The target is a WYL domain-containing protein from Paenibacillus.

Target sequence: MPRKYIGRQVEIVYLDRHGKVTQRNIEIHQIRNGNIYSTCLFTGGPRTFNEENVLAYRPVRTATRTA

Starting nanobody (VHH), numbered sequentially along the chain: QVQLVESGGGLVQAGDSLRLSCAASGRTDSTHNMGWFRQALGKEREFVAVIFSIGGSTYYTDSVKGRFTISRDNAKNTVYLQMNSLKPEDTAVYYCARDKGGVLKDLVSDDTYAYWGQGTQVTVSS

Predicted complex (target, then binder):
Amino acid sequence: MPRKYIGRQVEIVYLDRHGKVTQRNIEIHQIRNGNIYSTCLFTGGPRTFNEENVLAYRPVRTATRTA
Amino acid sequence: QVQLVESGGGLVQAGDSLRLSCAASGRTDSTHNMGWFRQALGKEREFVAVIFSIGGSTYYTDSVKGRFTISRDNAKNTVYLQMNSLKPEDTAVYYCARDKGGVLKDLVSDDTYAYWGQGTQVTVSS
Repeated sequence: MPRKYIGRQVEIVYLDRHGKVTQRNIEIHQIRNGNIYSTCLFTGGPRTFNEENVLAYRPVRTATRTA
Repeated sequence: QVQLVESGGGLVQAGDSLRLSCAASGRTDSTHNMGWFRQALGKEREFVAVIFSIGGSTYYTDSVKGRFTISRDNAKNTVYLQMNSLKPEDTAVYYCARDKGGVLKDLVSDDTYAYWGQGTQVTVSS
């Protein structure tokens, strides 16, 4: 996961520990030690993802932000 | 409203290759995941492969990794399954499927898919 996506919304496909392959939007807060610390935009709750299990990702295109 | 039609099945010998096609018609969204499932006689339908809407990345069940390749031609609204080094245990009806959309899906589970083809028979003799 590129570090330039910290602070961005990203759509990911993720292989979880139960063998499920999920697809969801997340907001990335930090990438550290192979982990992605995020908020799951569907549930609104915090979620940590292992980078090795992210199968695909794409930034969500949203409205322009002012600084 | 999506219709999926599989083709390319047949009778082949072990070690042969076969390419399945899945043509989509009707209303289609280019942002949907497309998968292949198979059902052998007397068994539950099982996941084979998926091509993700994101970046064209793919995922396979372990028994077909390195032998099967899923691909997509968006201009033709068609998904392919290239099956190499076929084995008798690959004998099944192969189904093409399109997901139902949304988030928090299990893309290896058949209940994540809303649209299904009628299936194409693949028979691999020893």

All structures and binding outcomes here are computed predictions, and experiments might show something different.

## Round 1

L104N+D106A, in the binder's CDR3, sends computed binding sharply down. In the starting design, L104 lies against target R24 and F42 and forms a backbone hydrogen bond with Q23, while D106 rests on target K20 and hydrogen-bonds to the V21 backbone. The variant cannot be placed reliably. Losing leucine's nonpolar surface may matter, but the two changes cannot be separated, and the starting design is kept.

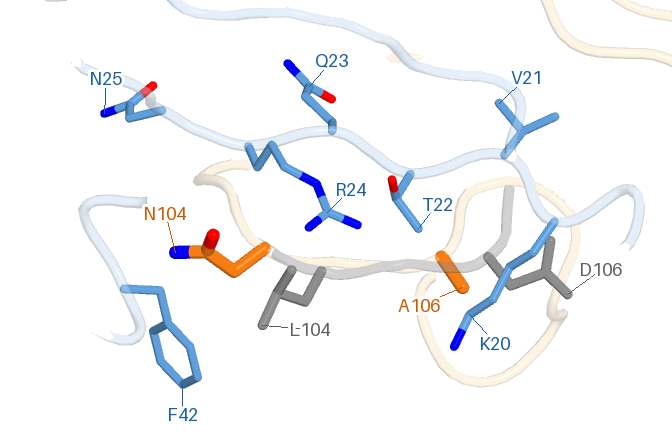
L104N+D106A beside target K20, V21, Q23, R24 and F42, with old side chains in gray, new ones in orange and target residues in blue. These views use one predicted model apiece and draw its polar contacts as dashes; the discussion ignores those that don't recur across predictions.

## Round 2

V103R+D106L is predicted to be very harmful. Binder V103 sits against the aromatic ring of target F42, a plausible partner for a compact nonpolar side chain. Arginine brings length and charge there, while leucine removes the acid beside target K20. No dependable pose emerges to show which matters more.

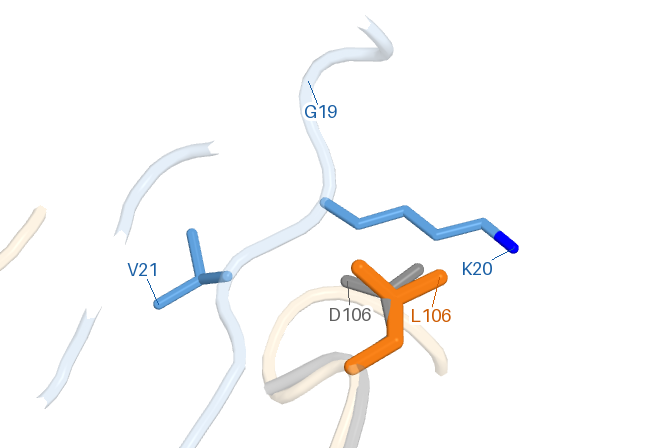
D106L with target G19, K20 and V21, the variant laid onto the earlier design's pose.

## Round 3

Y59L+D106S makes a much poorer predicted binder. In CDR2, Y59 covers a nonpolar patch formed by target L15, V21 and L55. Leucine is also nonpolar but may lack the reach of the ring, and serine at 106 offers target K20 little surface. The variant's placement is too uncertain to check either idea.

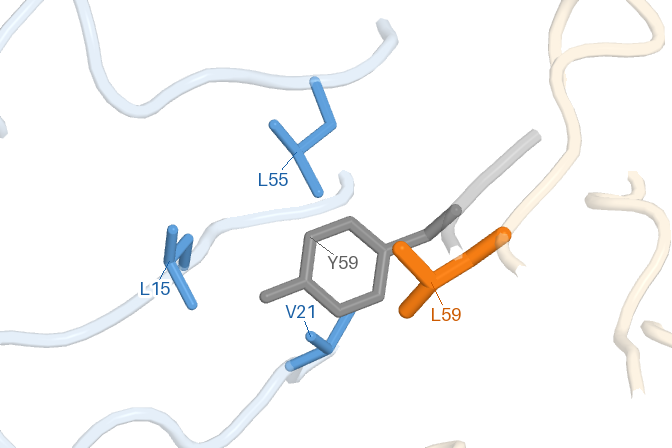
Y59L near target L15, V21 and L55.

## Round 4

With S53W+D106L, the design ranks far lower. The small S53 of CDR2 hydrogen-bonds to target Q23, an arrangement that a bulky tryptophan could disrupt. The complex is again unresolved, and because D106L also appears in round 2, the loss cannot be assigned to tryptophan alone.

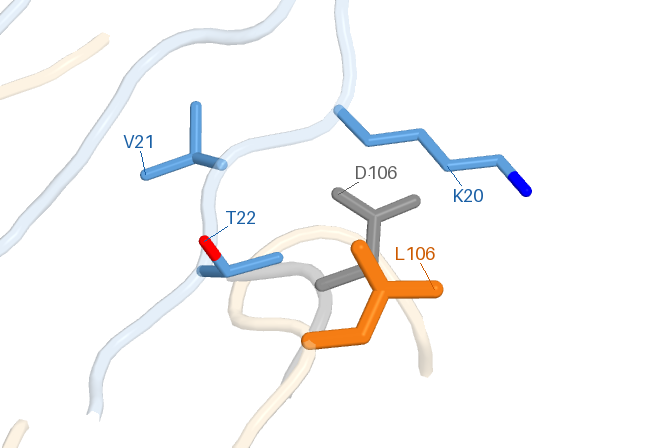
D106L near target K20, V21 and T22.

## Round 5

K105Y+D106Q lowers computed binding. Binder K105 only grazes target V21, T22 and Q23, whereas the tyrosine reaches target F42. Glutamine at 106 keeps both the contact with target K20 and the hydrogen bond to the V21 backbone. These contacts do not explain the decline, and the starting design stays in place.

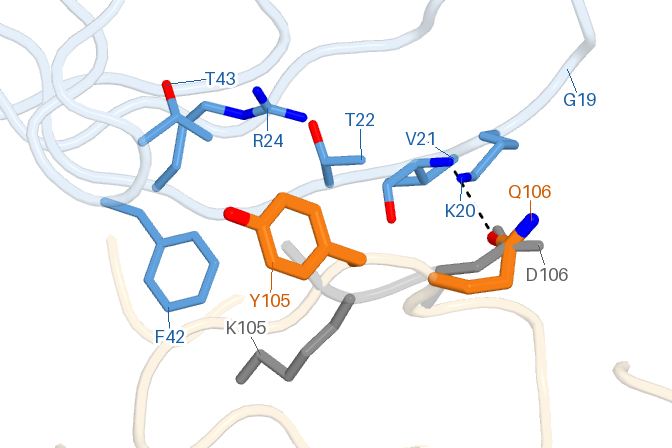
K105Y+D106Q with target K20, V21, T22 and F42.

## Round 6

For F52Y+V108R, the prediction is a large loss of binding. F52 in CDR2 lies on target V13, V21 and L55, and V108 in CDR3 also touches V21. Tyrosine may push a hydroxyl into these nonpolar surroundings, and arginine would put a positive charge near target K20. Both explanations are tentative, since the variant has no trustworthy pose.

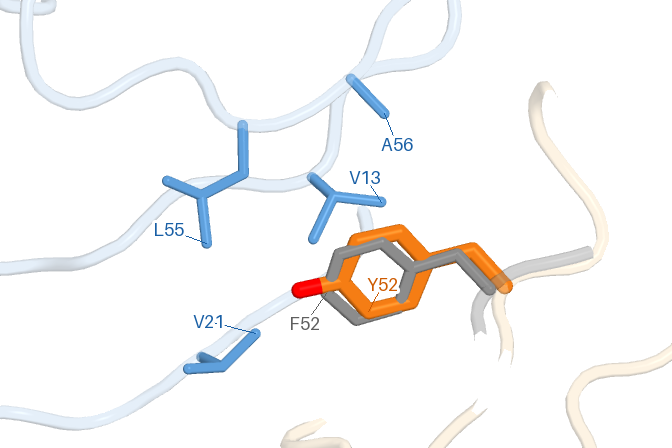
F52Y among target V13, V21, L55 and A56.

## Round 7

N33S+Y59I is predicted to be harmful. N33 in CDR1 hydrogen-bonds to target Q23, but the shorter serine holds no lasting contact. The binder also adopts a different pose, with I59 meeting target E11, V13, Q23 and R58 in place of the L15, V21 and L55 that tyrosine covers. The shift suggests that one or both original residues help set the binder's orientation.

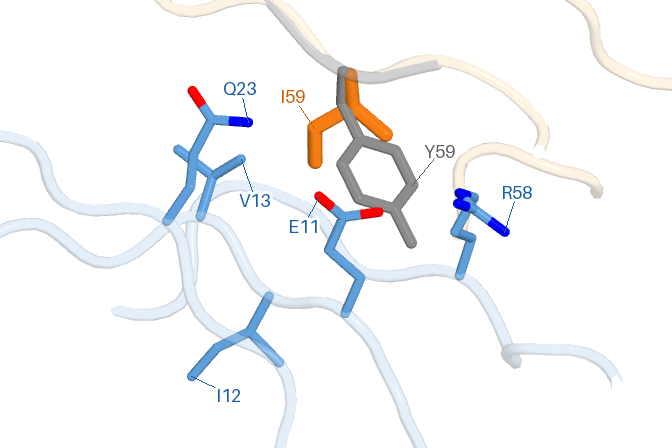
Y59I with target E11, V13, Q23 and R58, the old binder laid onto the new pose.

## Round 8

Computed binding falls steeply with F52L+I54H. Binder I54 nestles against target E11, I12, V13, A56, Y57 and R58, next to the patch under F52. Trading the phenyl ring for a smaller side chain, and isoleucine for a polar ring, probably spoils this nonpolar fit, though the variant yields no reliable complex.

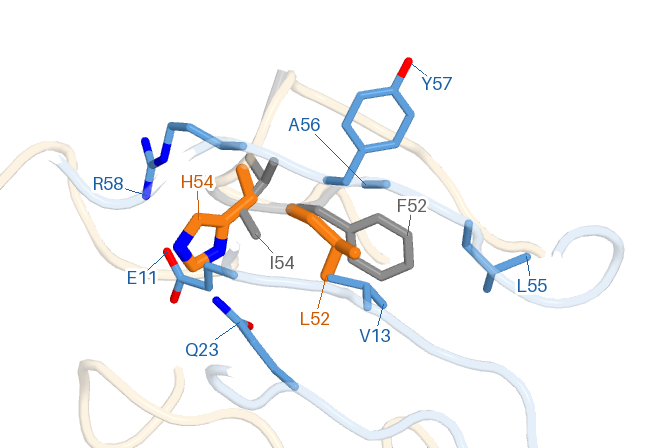
F52L+I54H with target E11, V13, L55, A56, Y57 and R58, the variant laid onto the earlier design's pose.

## Round 9

N33R+L104G ranks far below the best design so far. Arginine is much longer than the asparagine that bonds to target Q23. Glycine at 104 removes the side chain lying on target R24 and F42 and may loosen CDR3. As with the asparagine at 104 in round 1, the binder finds no well-defined position.

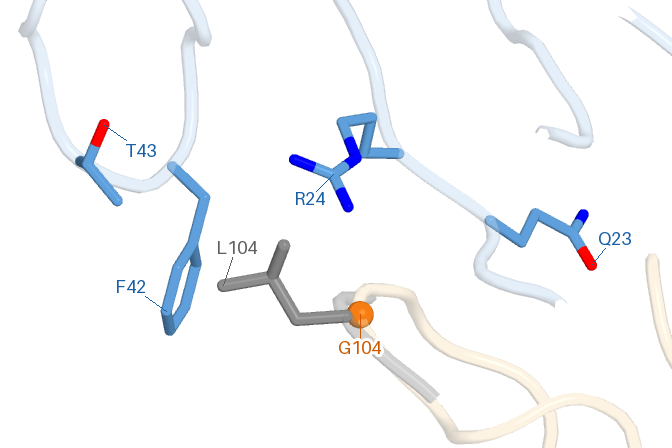
L104G with target Q23, R24 and F42, the variant laid onto the earlier design's pose.

## Round 10

V103P+L104I is predicted to be helpful. Proline keeps valine's contact with target F42. Isoleucine retains the backbone hydrogen bond with target Q23, and its side chain leans on Q23 where leucine meets R24 and F42. Elsewhere, binder F52 gains a contact with target A56. Proline and a beta-branched residue both restrict the backbone, so the pair may steady CDR3 while keeping it nonpolar. Both changes are carried forward in the new best design so far.

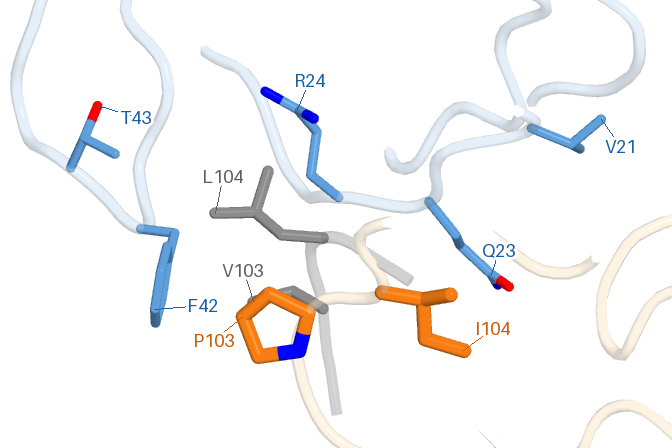
V103P+L104I beside target Q23, R24 and F42.

## Round 11

I54P+D106E gives a far poorer predicted binder than the round 10 design. Proline keeps isoleucine's contacts except that with target I12. Glutamate still rests on target K20 but loses the hydrogen bond to the V21 backbone. The backbone bond with target Q23 passes from binder I104 to K105, and I104 turns from Q23 to R24 and F42. These modest shifts do not readily account for so large a drop, although proline could strain CDR2.

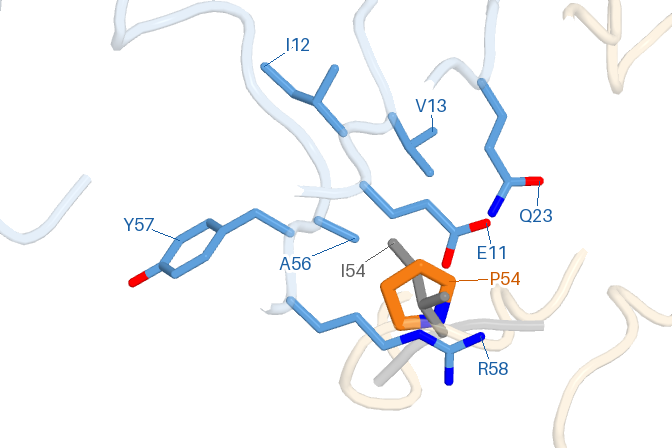
I54P with target E11, I12, V13, A56, Y57 and R58.

## Round 12

Y59N+D106Y drives computed binding far down. In the best design so far, Y59 lies on target V21 and L55, which a small polar asparagine would probably cover poorly. Tyrosine at 106 adds considerable bulk where aspartate meets target K20 and V21. The model settles on no clear arrangement for the pair.

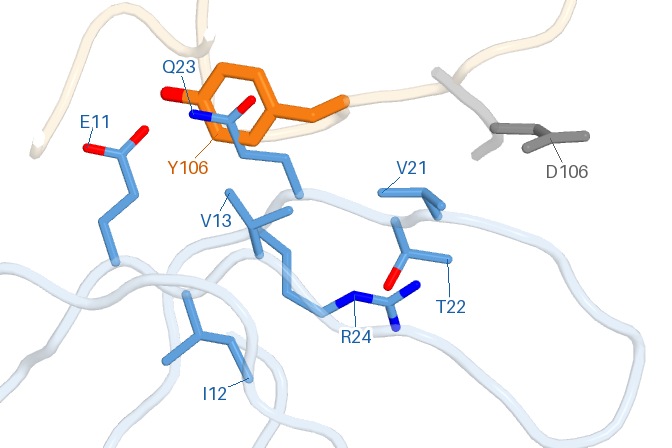
D106Y with target V21, T22, Q23 and R24, the variant laid onto the earlier design's pose.

## Round 13

The prediction for I54D+I104S is strongly harmful. Both interface isoleucines become small and polar. Aspartate at 54 would face nonpolar target V13 and A56 as well as the like charge of E11, and serine at 104 has less surface to lay against target Q23. These are inferences from the earlier pose, as the variant's own is uncertain.

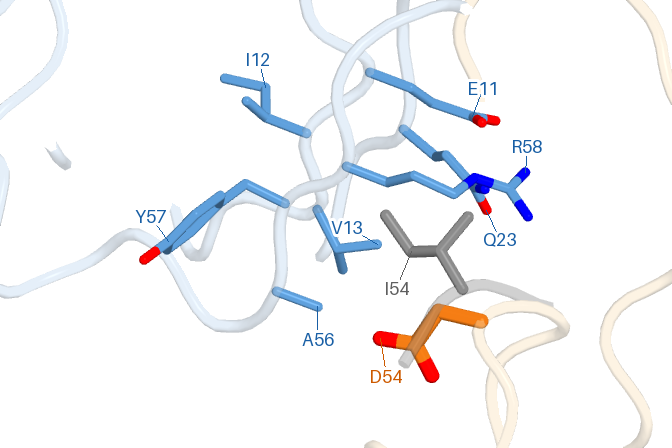
I54D with target E11, V13, A56 and R58, the variant laid onto the earlier design's pose.

## Round 14

With D106V+V108N, computed binding goes up substantially. Valine at 106 stays on target K20 but gives up aspartate's hydrogen bond to the V21 backbone. At 108, where valine simply touches target V21, asparagine hydrogen-bonds to the backbone of G19 and V21 and lies against K20 and V21. Binder Y59 regains target L15, I54 leaves target I12, and I104 exchanges its backbone bond and side-chain contact with target Q23 for R24 and F42.

Asparagine seems to take over the job of satisfying the target strand's backbone, which could free position 106 to be nonpolar. Neither change is tested alone, so the gain belongs to the pair. Both are kept, and this becomes the best design so far.

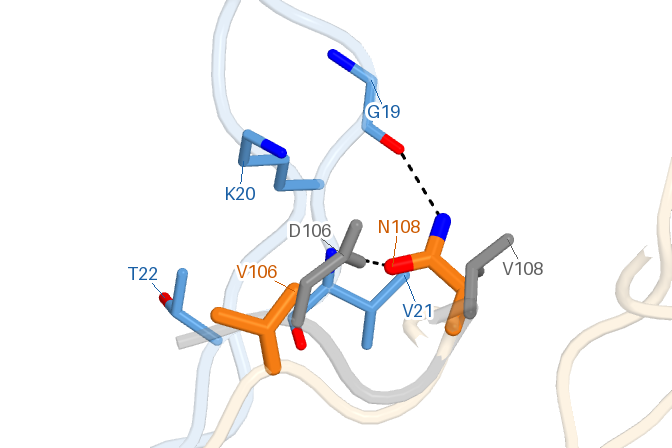
D106V+V108N along target G19, K20, V21 and T22.

## Round 15

S57K+D111R leaves computed binding about where it is in the round 14 design. Binder S57, in CDR2, only skims target L55 and A56, while lysine makes a steady contact with A56. Position 111 in CDR3 stays clear of the target with either charge, and binder I54 loses its contact with target V13. The changed positions appear peripheral, and neither change is adopted.

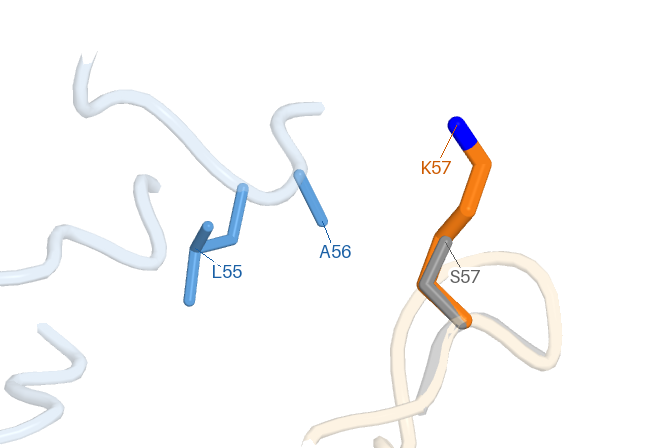
S57K next to target L55 and A56.

## Round 16

S57K+K105R is predicted to be harmless but brings no gain. Lysine at 57 again touches target A56. In the best design so far, K105 lies against target Q23 and shares a backbone hydrogen bond with it. Arginine preserves both interactions and adds a salt bridge to target E11. An exposed charge pair may earn little against competition from water, and the pair of changes is set aside.

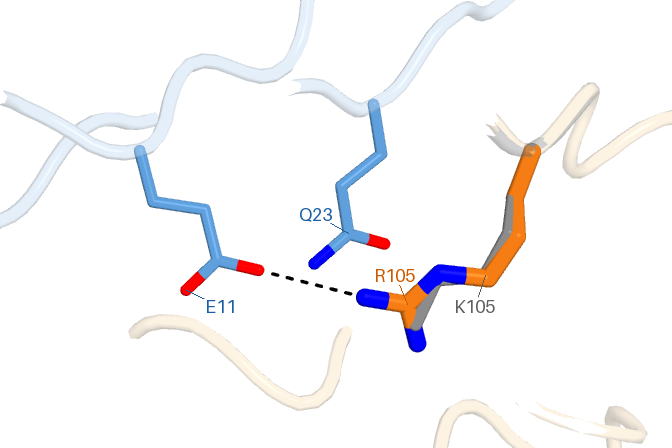
K105R with target E11 and Q23.

## Round 17

The ranking is essentially unchanged by K100R+S109D. Neither CDR3 position makes a sustained contact with the target before or after the change, which probably explains why a different base and an added acid matter so little. The best design so far stands.

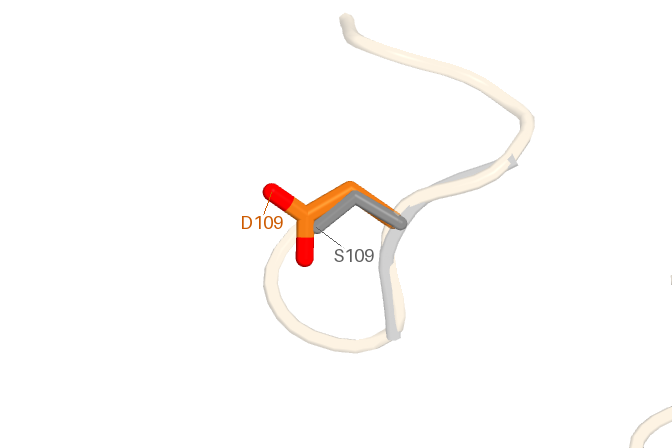
S109D, with no target residue close enough to be drawn.

## Round 18

F52P+P103L is a poorer predicted binder. Binder F52 spans target V13, V21, L55 and A56, but proline reaches only V13. Leucine at 103 maintains the contact with target F42. The uncovered nonpolar patch is the likelier cause, although removing proline from CDR3 may contribute too.

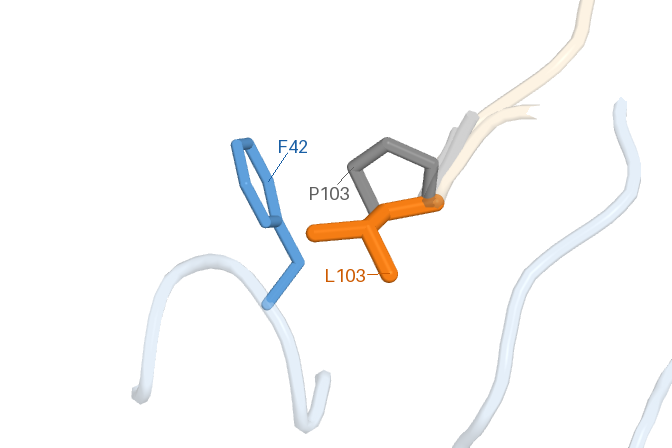
P103L against target F42.

## Round 19

I104L+K105E has little effect on computed binding. Leucine meets target R24 and F42 just as isoleucine does. Glutamate at 105 loses the side-chain contact with target Q23 but keeps the backbone hydrogen bond, and binder I54 again slips off target V13. Together with round 16, this suggests that the backbone at 105 matters more than its charge. The changes are not kept.

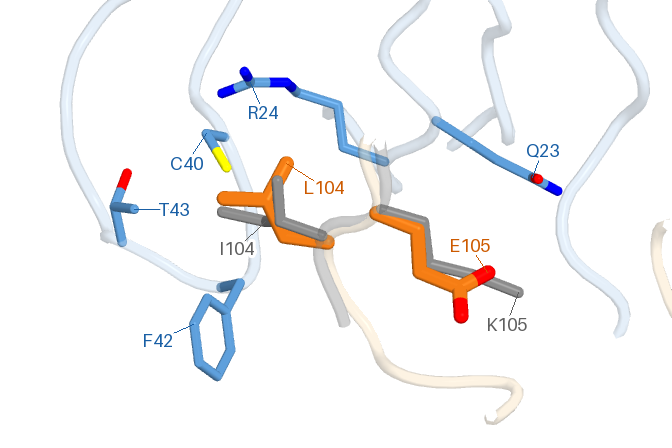
I104L+K105E with target Q23, R24 and F42.

## The resulting design

The best design overall comes from round 14 and carries V103P+L104I+D106V+V108N. It is a far better predicted binder than the starting nanobody, and its interface is modelled with confidence.

Final sequence: QVQLVESGGGLVQAGDSLRLSCAASGRTDSTHNMGWFRQALGKEREFVAVIFSIGGSTYYTDSVKGRFTISRDNAKNTVYLQMNSLKPEDTAVYYCARDKGGPIKVLNSDDTYAYWGQGTQVTVSS

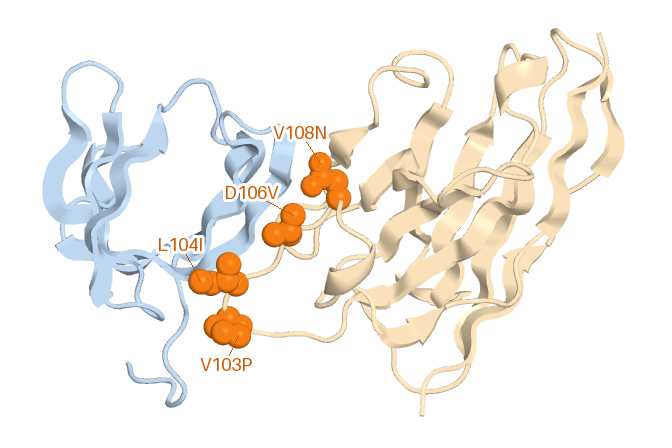
The whole final complex, with the target in pale blue, the binder in pale orange and side chains that differ from the start as orange spheres.

## What the predictions favor

The predictions favor a CDR3 that runs along the target strand from G19 to R24 and satisfies its backbone. Binder K105 and L107 pair through their backbones with target Q23 and V21, and a short amide at 108 bonds to G19 and V21. Valine at 106 suits target K20 in the company of that asparagine, whereas every replacement of D106 made without it belongs to a lower-ranking pair. Near target F42 and R24, the preferred residues are nonpolar: proline at 103, and isoleucine or leucine at 104.

In CDR2, the predictions favor keeping F52, I54 and Y59, with the two rings covering target V13, L15, V21, L55 and A56 and the isoleucine reaching toward Y57 and R58. The small polar N33 and S53 supply hydrogen bonds to target Q23.

Because all changes come in pairs, the cautions are provisional. The predictions argue against shrinking or adding polarity to binder positions 52, 54, 59 and 104, against bulky residues at 33 and 53, and against arginine at 103 or 108. Binder positions 57, 100, 109 and 111 tolerate the charged residues tried, and 105 accepts either charge, but none of these substitutions offers a predicted gain in binding.